Interviewer: What surface does this minibinder cover?

Designer: It covers an exposed strand edge and the neighbouring helical surface of a cation transporter from Thauera, possibly just one domain of that protein. One binder strand pairs with the edge, while the binder's helices lie alongside. Every structure and binding outcome here comes from computation rather than experiment.

Interviewer: The target sequence is: MPAFETLRDGLGRVRIAHHIPGRIRLRVDDPELIADVPGRAQLARVQGLLERMPGVVSLRVNLMARSCTLEYDHEVIPFAAWGDLIAGRRTAAAARFETLLRAVYDEFAGSRA

The starting binder, our first parent, has 63 residues: SDYEELFLEAFEEPDPKGAAEILRRYVKAVEGRLAGRRRARATLDYDEDGNPVVTIRFYDEDD

In silico complex, binder last:
Amino acid sequence: MPAFETLRDGLGRVRIAHHIPGRIRLRVDDPELIADVPGRAQLARVQGLLERMPGVVSLRVNLMARSCTLEYDHEVIPFAAWGDLIAGRRTAAAARFETLLRAVYDEFAGSRA
Amino acid sequence: SDYEELFLEAFEEPDPKGAAEILRRYVKAVEGRLAGRRRARATLDYDEDGNPVVTIRFYDEDD
Repeated sequence: MPAFETLRDGLGRVRIAHHIPGRIRLRVDDPELIADVPGRAQLARVQGLLERMPGVVSLRVNLMARSCTLEYDHEVIPFAAWGDLIAGRRTAAAARFETLLRAVYDEFAGSRA
Repeated sequence: SDYEELFLEAFEEPDPKGAAEILRRYVKAVEGRLAGRRRARATLDYDEDGNPVVTIRFYDEDD
């Protein structure tokens, strides 16, 4: 299991294609990220974290378009948190999002057989 | 058992019809499992260009 910081930093390679409160579309523009097994495995682990994250209502994944649209409860995950976390900005919103992600990561790592 | 490997396998498949076949197995595997703390339901659809799209929706209900 890679370190939390490695997975968090991997989010910086994702671009916000469209975002309104409660719905965000994410894309991976860099084909090299998905060209090899380590990059694809990293994306799968990120998806696993998002699937477990409190406040995520749905995921819509289009692999050929390299995009994912999420519906989320913006009272749980603040609207600004997505852009702040992805950009590496150190804001209260990003810190809240990171706290939620770290809690999921700890559960995910602890659930390995 | 490794439905996440099915997701990765679909990533590698360049043909949309081939990817859809792999993703059908992925959807079935996801529906039989809890995703984290919630139940999950998954469906396979297609976009305007005929590319497969997977939707996973989460529910909080417990018995």

What does F7H+V54T do to the binder?

Designer: Predicted binding is reduced. In the first helix, F7 packs against target Q47, V61 and L63. Histidine touches target A44 and hydrogen-bonds to Q47, but leaves V61 and L63. On the pairing strand, T54 keeps the backbone hydrogen bond to target V61. Lost hydrophobic packing is a plausible cause, though neither mutation is isolated.

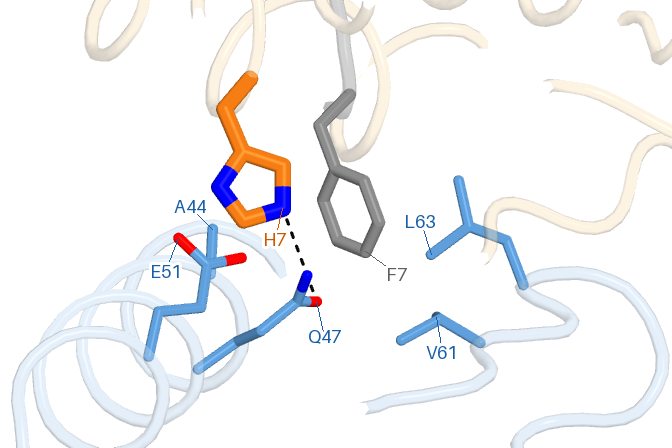
F7H beside target Q47, V61 and L63, with the old side chain gray, the new one orange and target residues blue. Only one of the repeated predictions is pictured each time, with dashes for its possible hydrogen bonds; the text goes by what most predictions agree on, which may be fewer bonds.

Interviewer: And P52Q, on the pairing strand?

Designer: Predicted affinity is lower. Proline only grazes target V61 through M64, and glutamine does much the same, minus M64. Such faint contacts don't explain the loss.

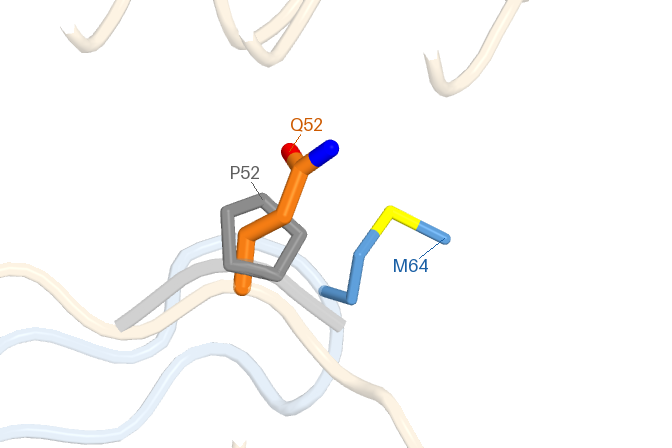
P52Q near target M64.

Interviewer: What about E12P, in the first helix?

Designer: It is a predicted loss. E12 forms a salt bridge with target R40 and rests against it, whereas proline hardly reaches it. Losing the charge pair probably matters, and proline may also disturb the helix.

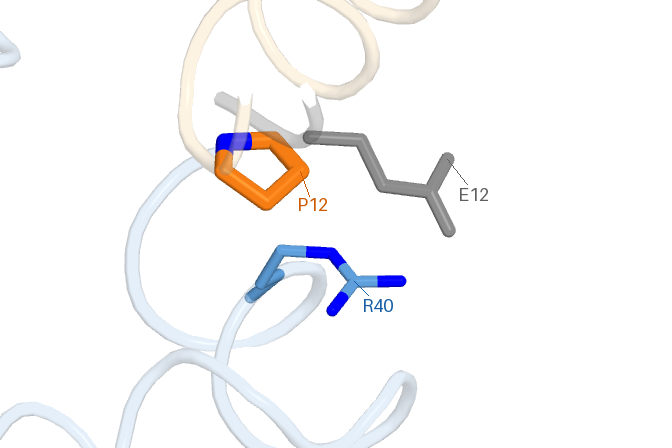
E12P beside target R40.

Interviewer: How does V53F fare?

Designer: Predicted binding is weaker. Both side chains lie against target R60 and N62 from the pairing strand, and binder F58 even adds contact with target V57. The ring may be too bulky, but the contacts don't establish that.

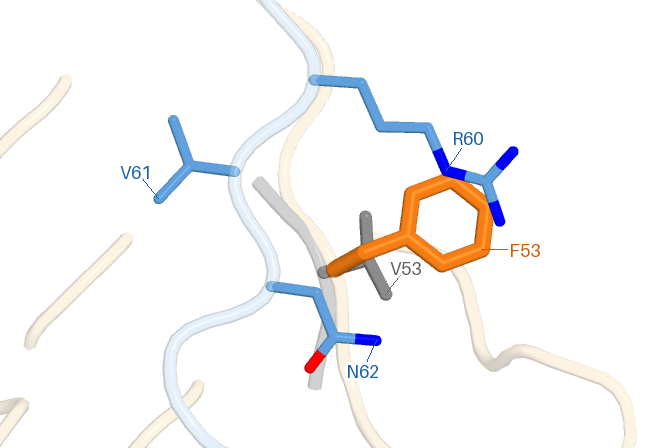
V53F with target R60, V61 and N62.

Interviewer: And F58Q, further along that strand?

Designer: Predicted binding is essentially unchanged, so the parent stays. Glutamine gives up packing against target E51, V56 and L59, but hydrogen-bonds to the backbone of E51 and M53 and keeps the strand pairing with V57. The new polar contacts may offset the lost packing.

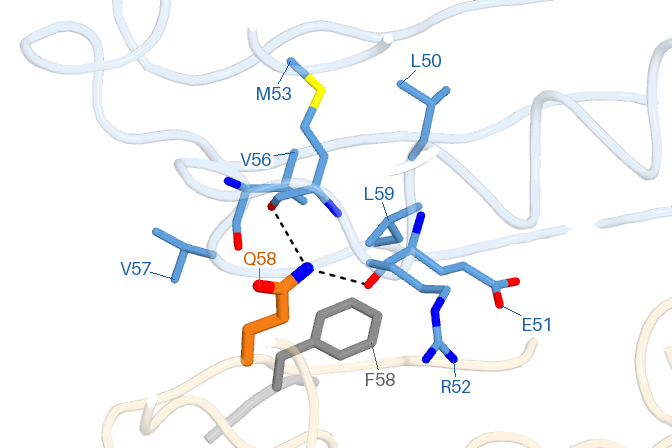
F58Q among target E51, M53, V56, V57 and L59.

Interviewer: What happens with V54E+F58L?

Designer: There is a large predicted loss. Both positions keep their backbone pairing, but E54 puts a negative charge near target E51, and L58 loses the ring's contact with target L59. Binder F7 also loses target V61. Since position 58 tolerates glutamine, I suspect charge repulsion, though leucine could contribute.

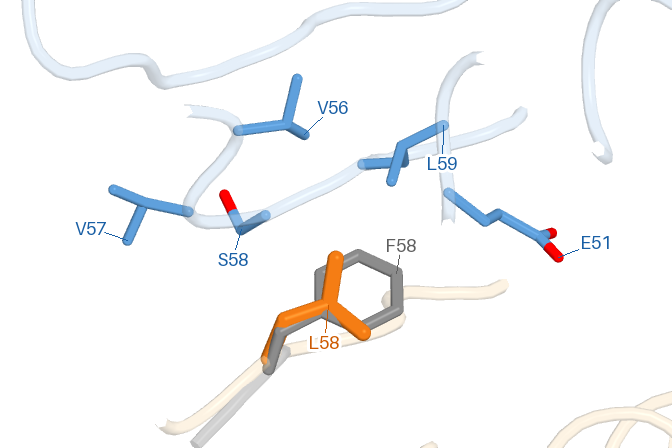
F58L with target E51, V56 and L59.

Interviewer: What about D47S, in the first strand?

Designer: Predicted affinity is about the same, and the mutation isn't kept. Aspartate hydrogen-bonds to target N62, while serine only brushes it, so that bond appears dispensable.

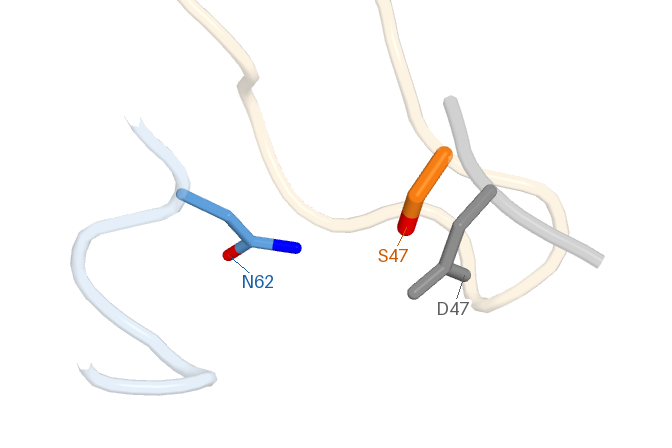
D47S beside target N62.

Interviewer: And the loop mutation A35H?

Designer: Predicted binding is improved, and this variant becomes the parent. Alanine scarcely meets target E51, whereas histidine packs against target R52. Binder F58 also gains contact with target V57. The larger side chain probably reaches surface that a methyl group cannot.

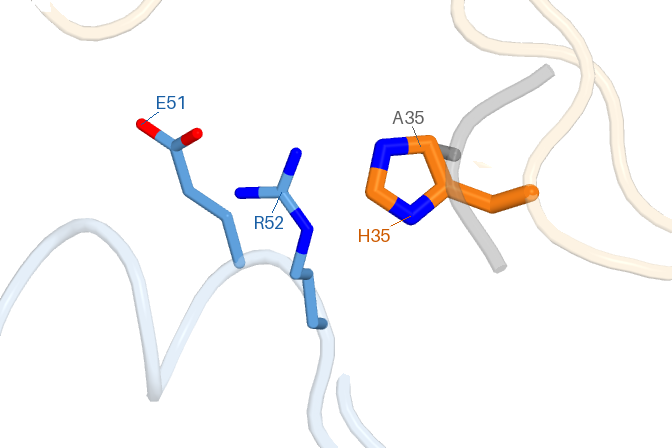
A35H near target E51 and R52, with the old binder laid onto the new pose.

Interviewer: On that parent, what does F7M+R57I do?

Designer: It leaves predicted binding about level, and neither mutation is retained. Methionine keeps the ring's contacts with target Q47 and L63 but loses A44 and V61. On the pairing strand, I57 gives up the salt bridge to target E71. Neither the ring nor the bridge seems essential, although the two effects could offset each other.

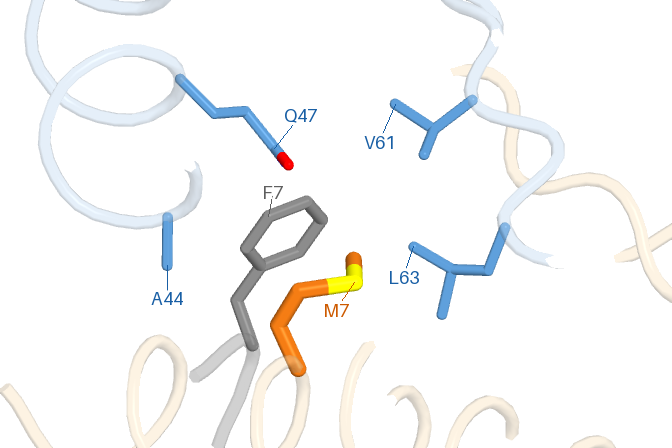
F7M with target A44, Q47, V61 and L63.

Interviewer: How about L8E, in the first helix?

Designer: Predicted affinity hardly changes, so leucine stays. It touches target R40 and A41, while glutamate keeps only A41 and forms no salt bridge with R40. Elsewhere, binder Y26 gains a hydrogen bond to target Q47.

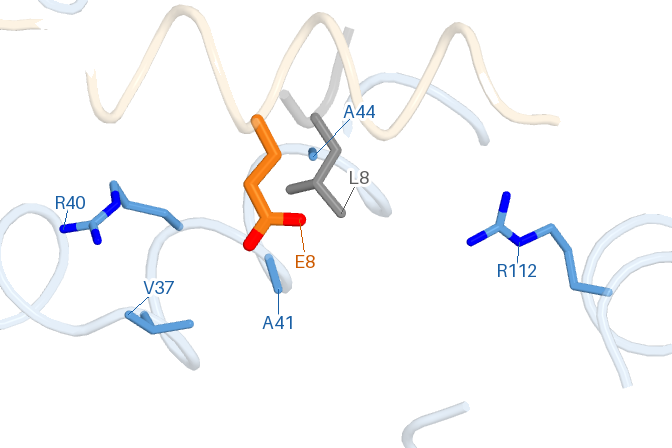
L8E near target R40, A41 and A44.

Interviewer: And E4L, a turn earlier?

Designer: That is expected to enhance affinity, and it joins A35H in the parent. E4 forms a salt bridge with target R52; leucine instead settles against target G48 and F108. Binder Y3 gains packing and a hydrogen bond with target E51, and binder Y26 bonds to target Q47. A nonpolar side chain plausibly suits the flat surface at a glycine with a phenylalanine nearby.

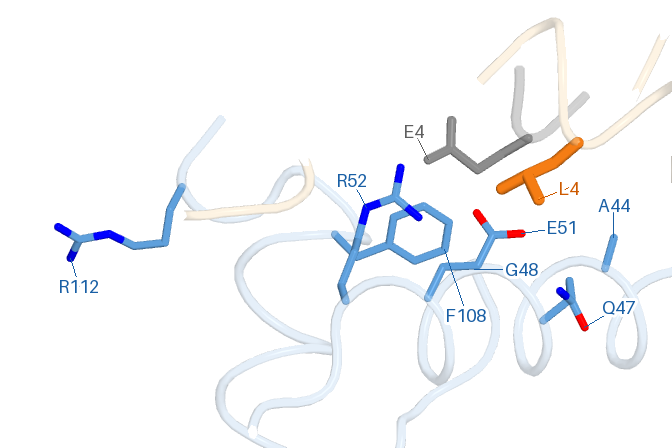
E4L with target G48, R52 and F108.

Interviewer: What does L8E do with L4 in place?

Designer: Predicted binding is again essentially unchanged, and the parent stands. Glutamate touches target R40 and A41 where leucine touches R40 and A44, and binder D2 gains a salt bridge to target R112. Position 8 seems to accept either residue.

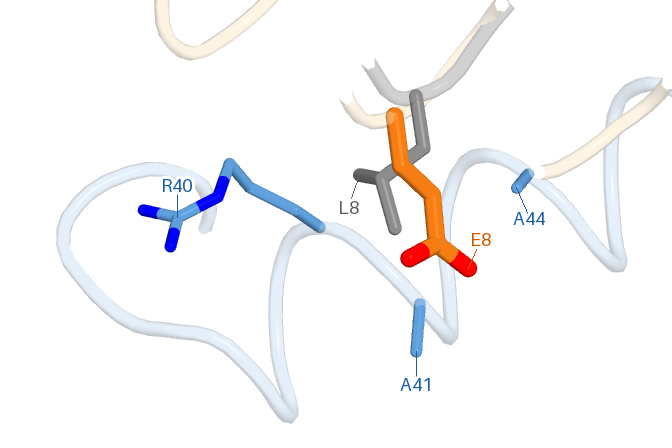
L8E beside target R40, A41 and A44.

Interviewer: What about P14M, in the loop after that helix?

Designer: Predicted affinity is lower. Both residues only skim target M64, so the contacts offer no explanation. Proline may help hold the loop's shape.

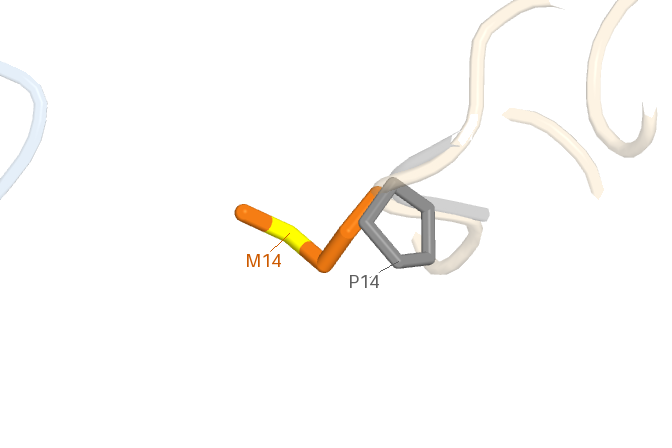
P14M, with no target residue close enough to be drawn.

Interviewer: And F11L+Y46F?

Designer: Predicted binding is stronger, and both enter the parent. In the first helix, L11 keeps the packing against target R40, L43 and L63 while losing I34. Position 46, in the first strand, has no lasting target contact before or after. Leucine might fit better, or F46 might help the binder's fold, but the contacts don't explain the gain and neither mutation can take sole credit.

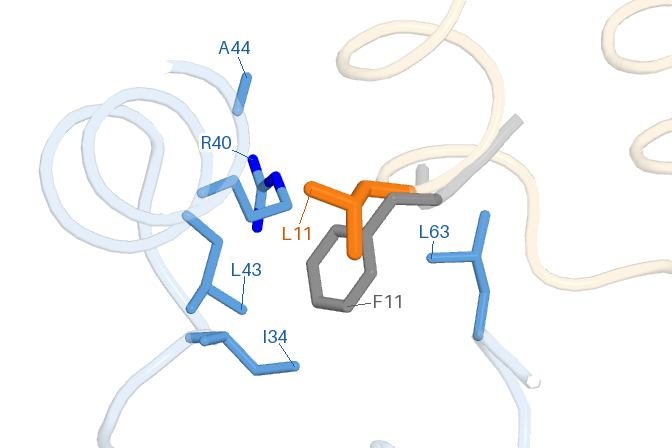
F11L with target I34, R40, L43 and L63.

Interviewer: How does V53S turn out?

Designer: It is expected to reduce affinity. Serine trades valine's packing against target R60 and N62 for hydrogen bonds to R60 and the V61 backbone. Binder D45 and T55 also gain polar contacts with R60, while binder H35 loses the hydrogen bond it makes to target E51 in this parent. With phenylalanine also disfavored, valine's moderate size and preference for strands may be what counts.

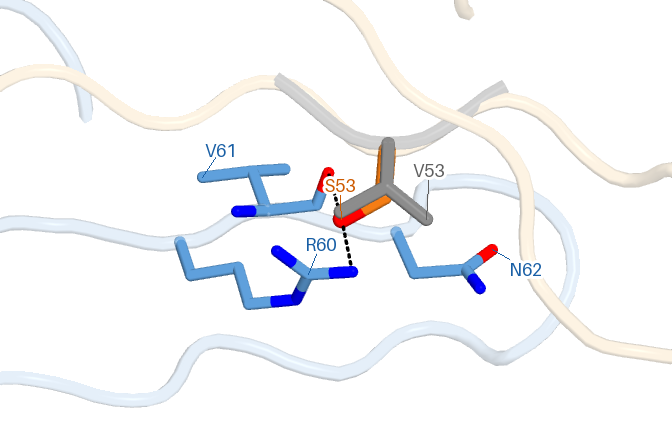
V53S with target R60, V61 and N62.

Interviewer: What about L23I+G36E?

Designer: Predicted binding is much weaker. In the second helix, I23 touches target L63 just as leucine does. In the loop, G36 lightly meets target R52, whereas glutamate sits near the like-charged target E107. Binder R37 gains a salt bridge to E107, but binder Y3 loses its packing against target E51, and H35 its hydrogen bond. Repulsion or lost glycine flexibility could be responsible, though I23 can't be excluded.

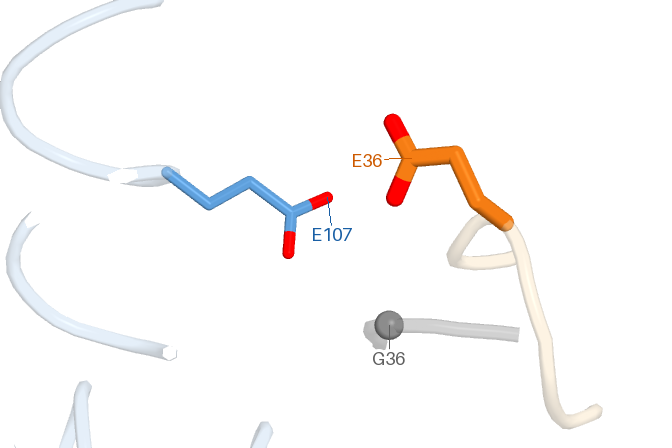
G36E near target E107, with the old binder laid onto the new pose.

Interviewer: Which design comes out best overall?

Designer: The one carrying E4L+F11L+A35H+Y46F. Its predicted binding is far stronger than the starting binder's, and its interface is modelled with confidence.

Its sequence is: SDYLELFLEALEEPDPKGAAEILRRYVKAVEGRLHGRRRARATLDFDEDGNPVVTIRFYDEDD

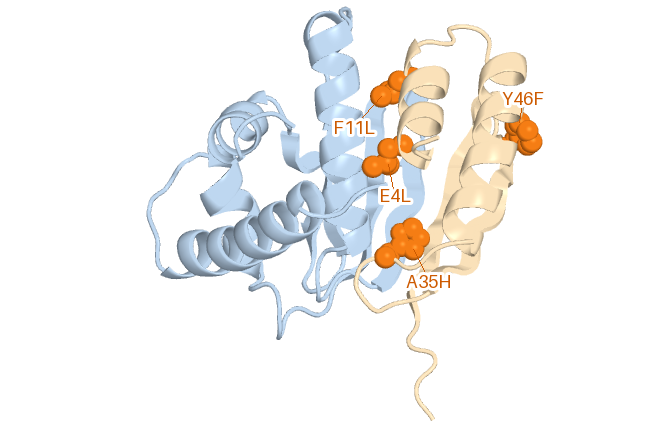
The whole final complex, with the target pale blue, the binder pale orange and side chains that differ from the start as orange spheres.

Interviewer: So what does this target want from a binder?

Designer: The predictions favor a paired strand with hydrophobic packing beside it. Binder V54, I56 and F58 make backbone hydrogen bonds with target V61, L59 and V57, and valine is preferred at binder position 53. The helices supply nonpolar side chains: L4 against target G48 and F108, and F7, L11 and L23 around target L63.

Around that packing, the models favor binder E12 opposite target R40, and histidine over alanine at position 35, where it joins binder Y3 and Y26 in hydrogen-bonding to target E51. Binder positions 8, 47 and 58, and possibly 57, allow some variation.

The predictions argue against proline at binder position 12, replacing the prolines at 14 and 52, and trading valine's packing at 53 for extra hydrogen bonds. On the less certain evidence of paired mutations, they also disfavor histidine at 7 and, most strongly, acidic residues at 54 and 36, close to target E51 and E107.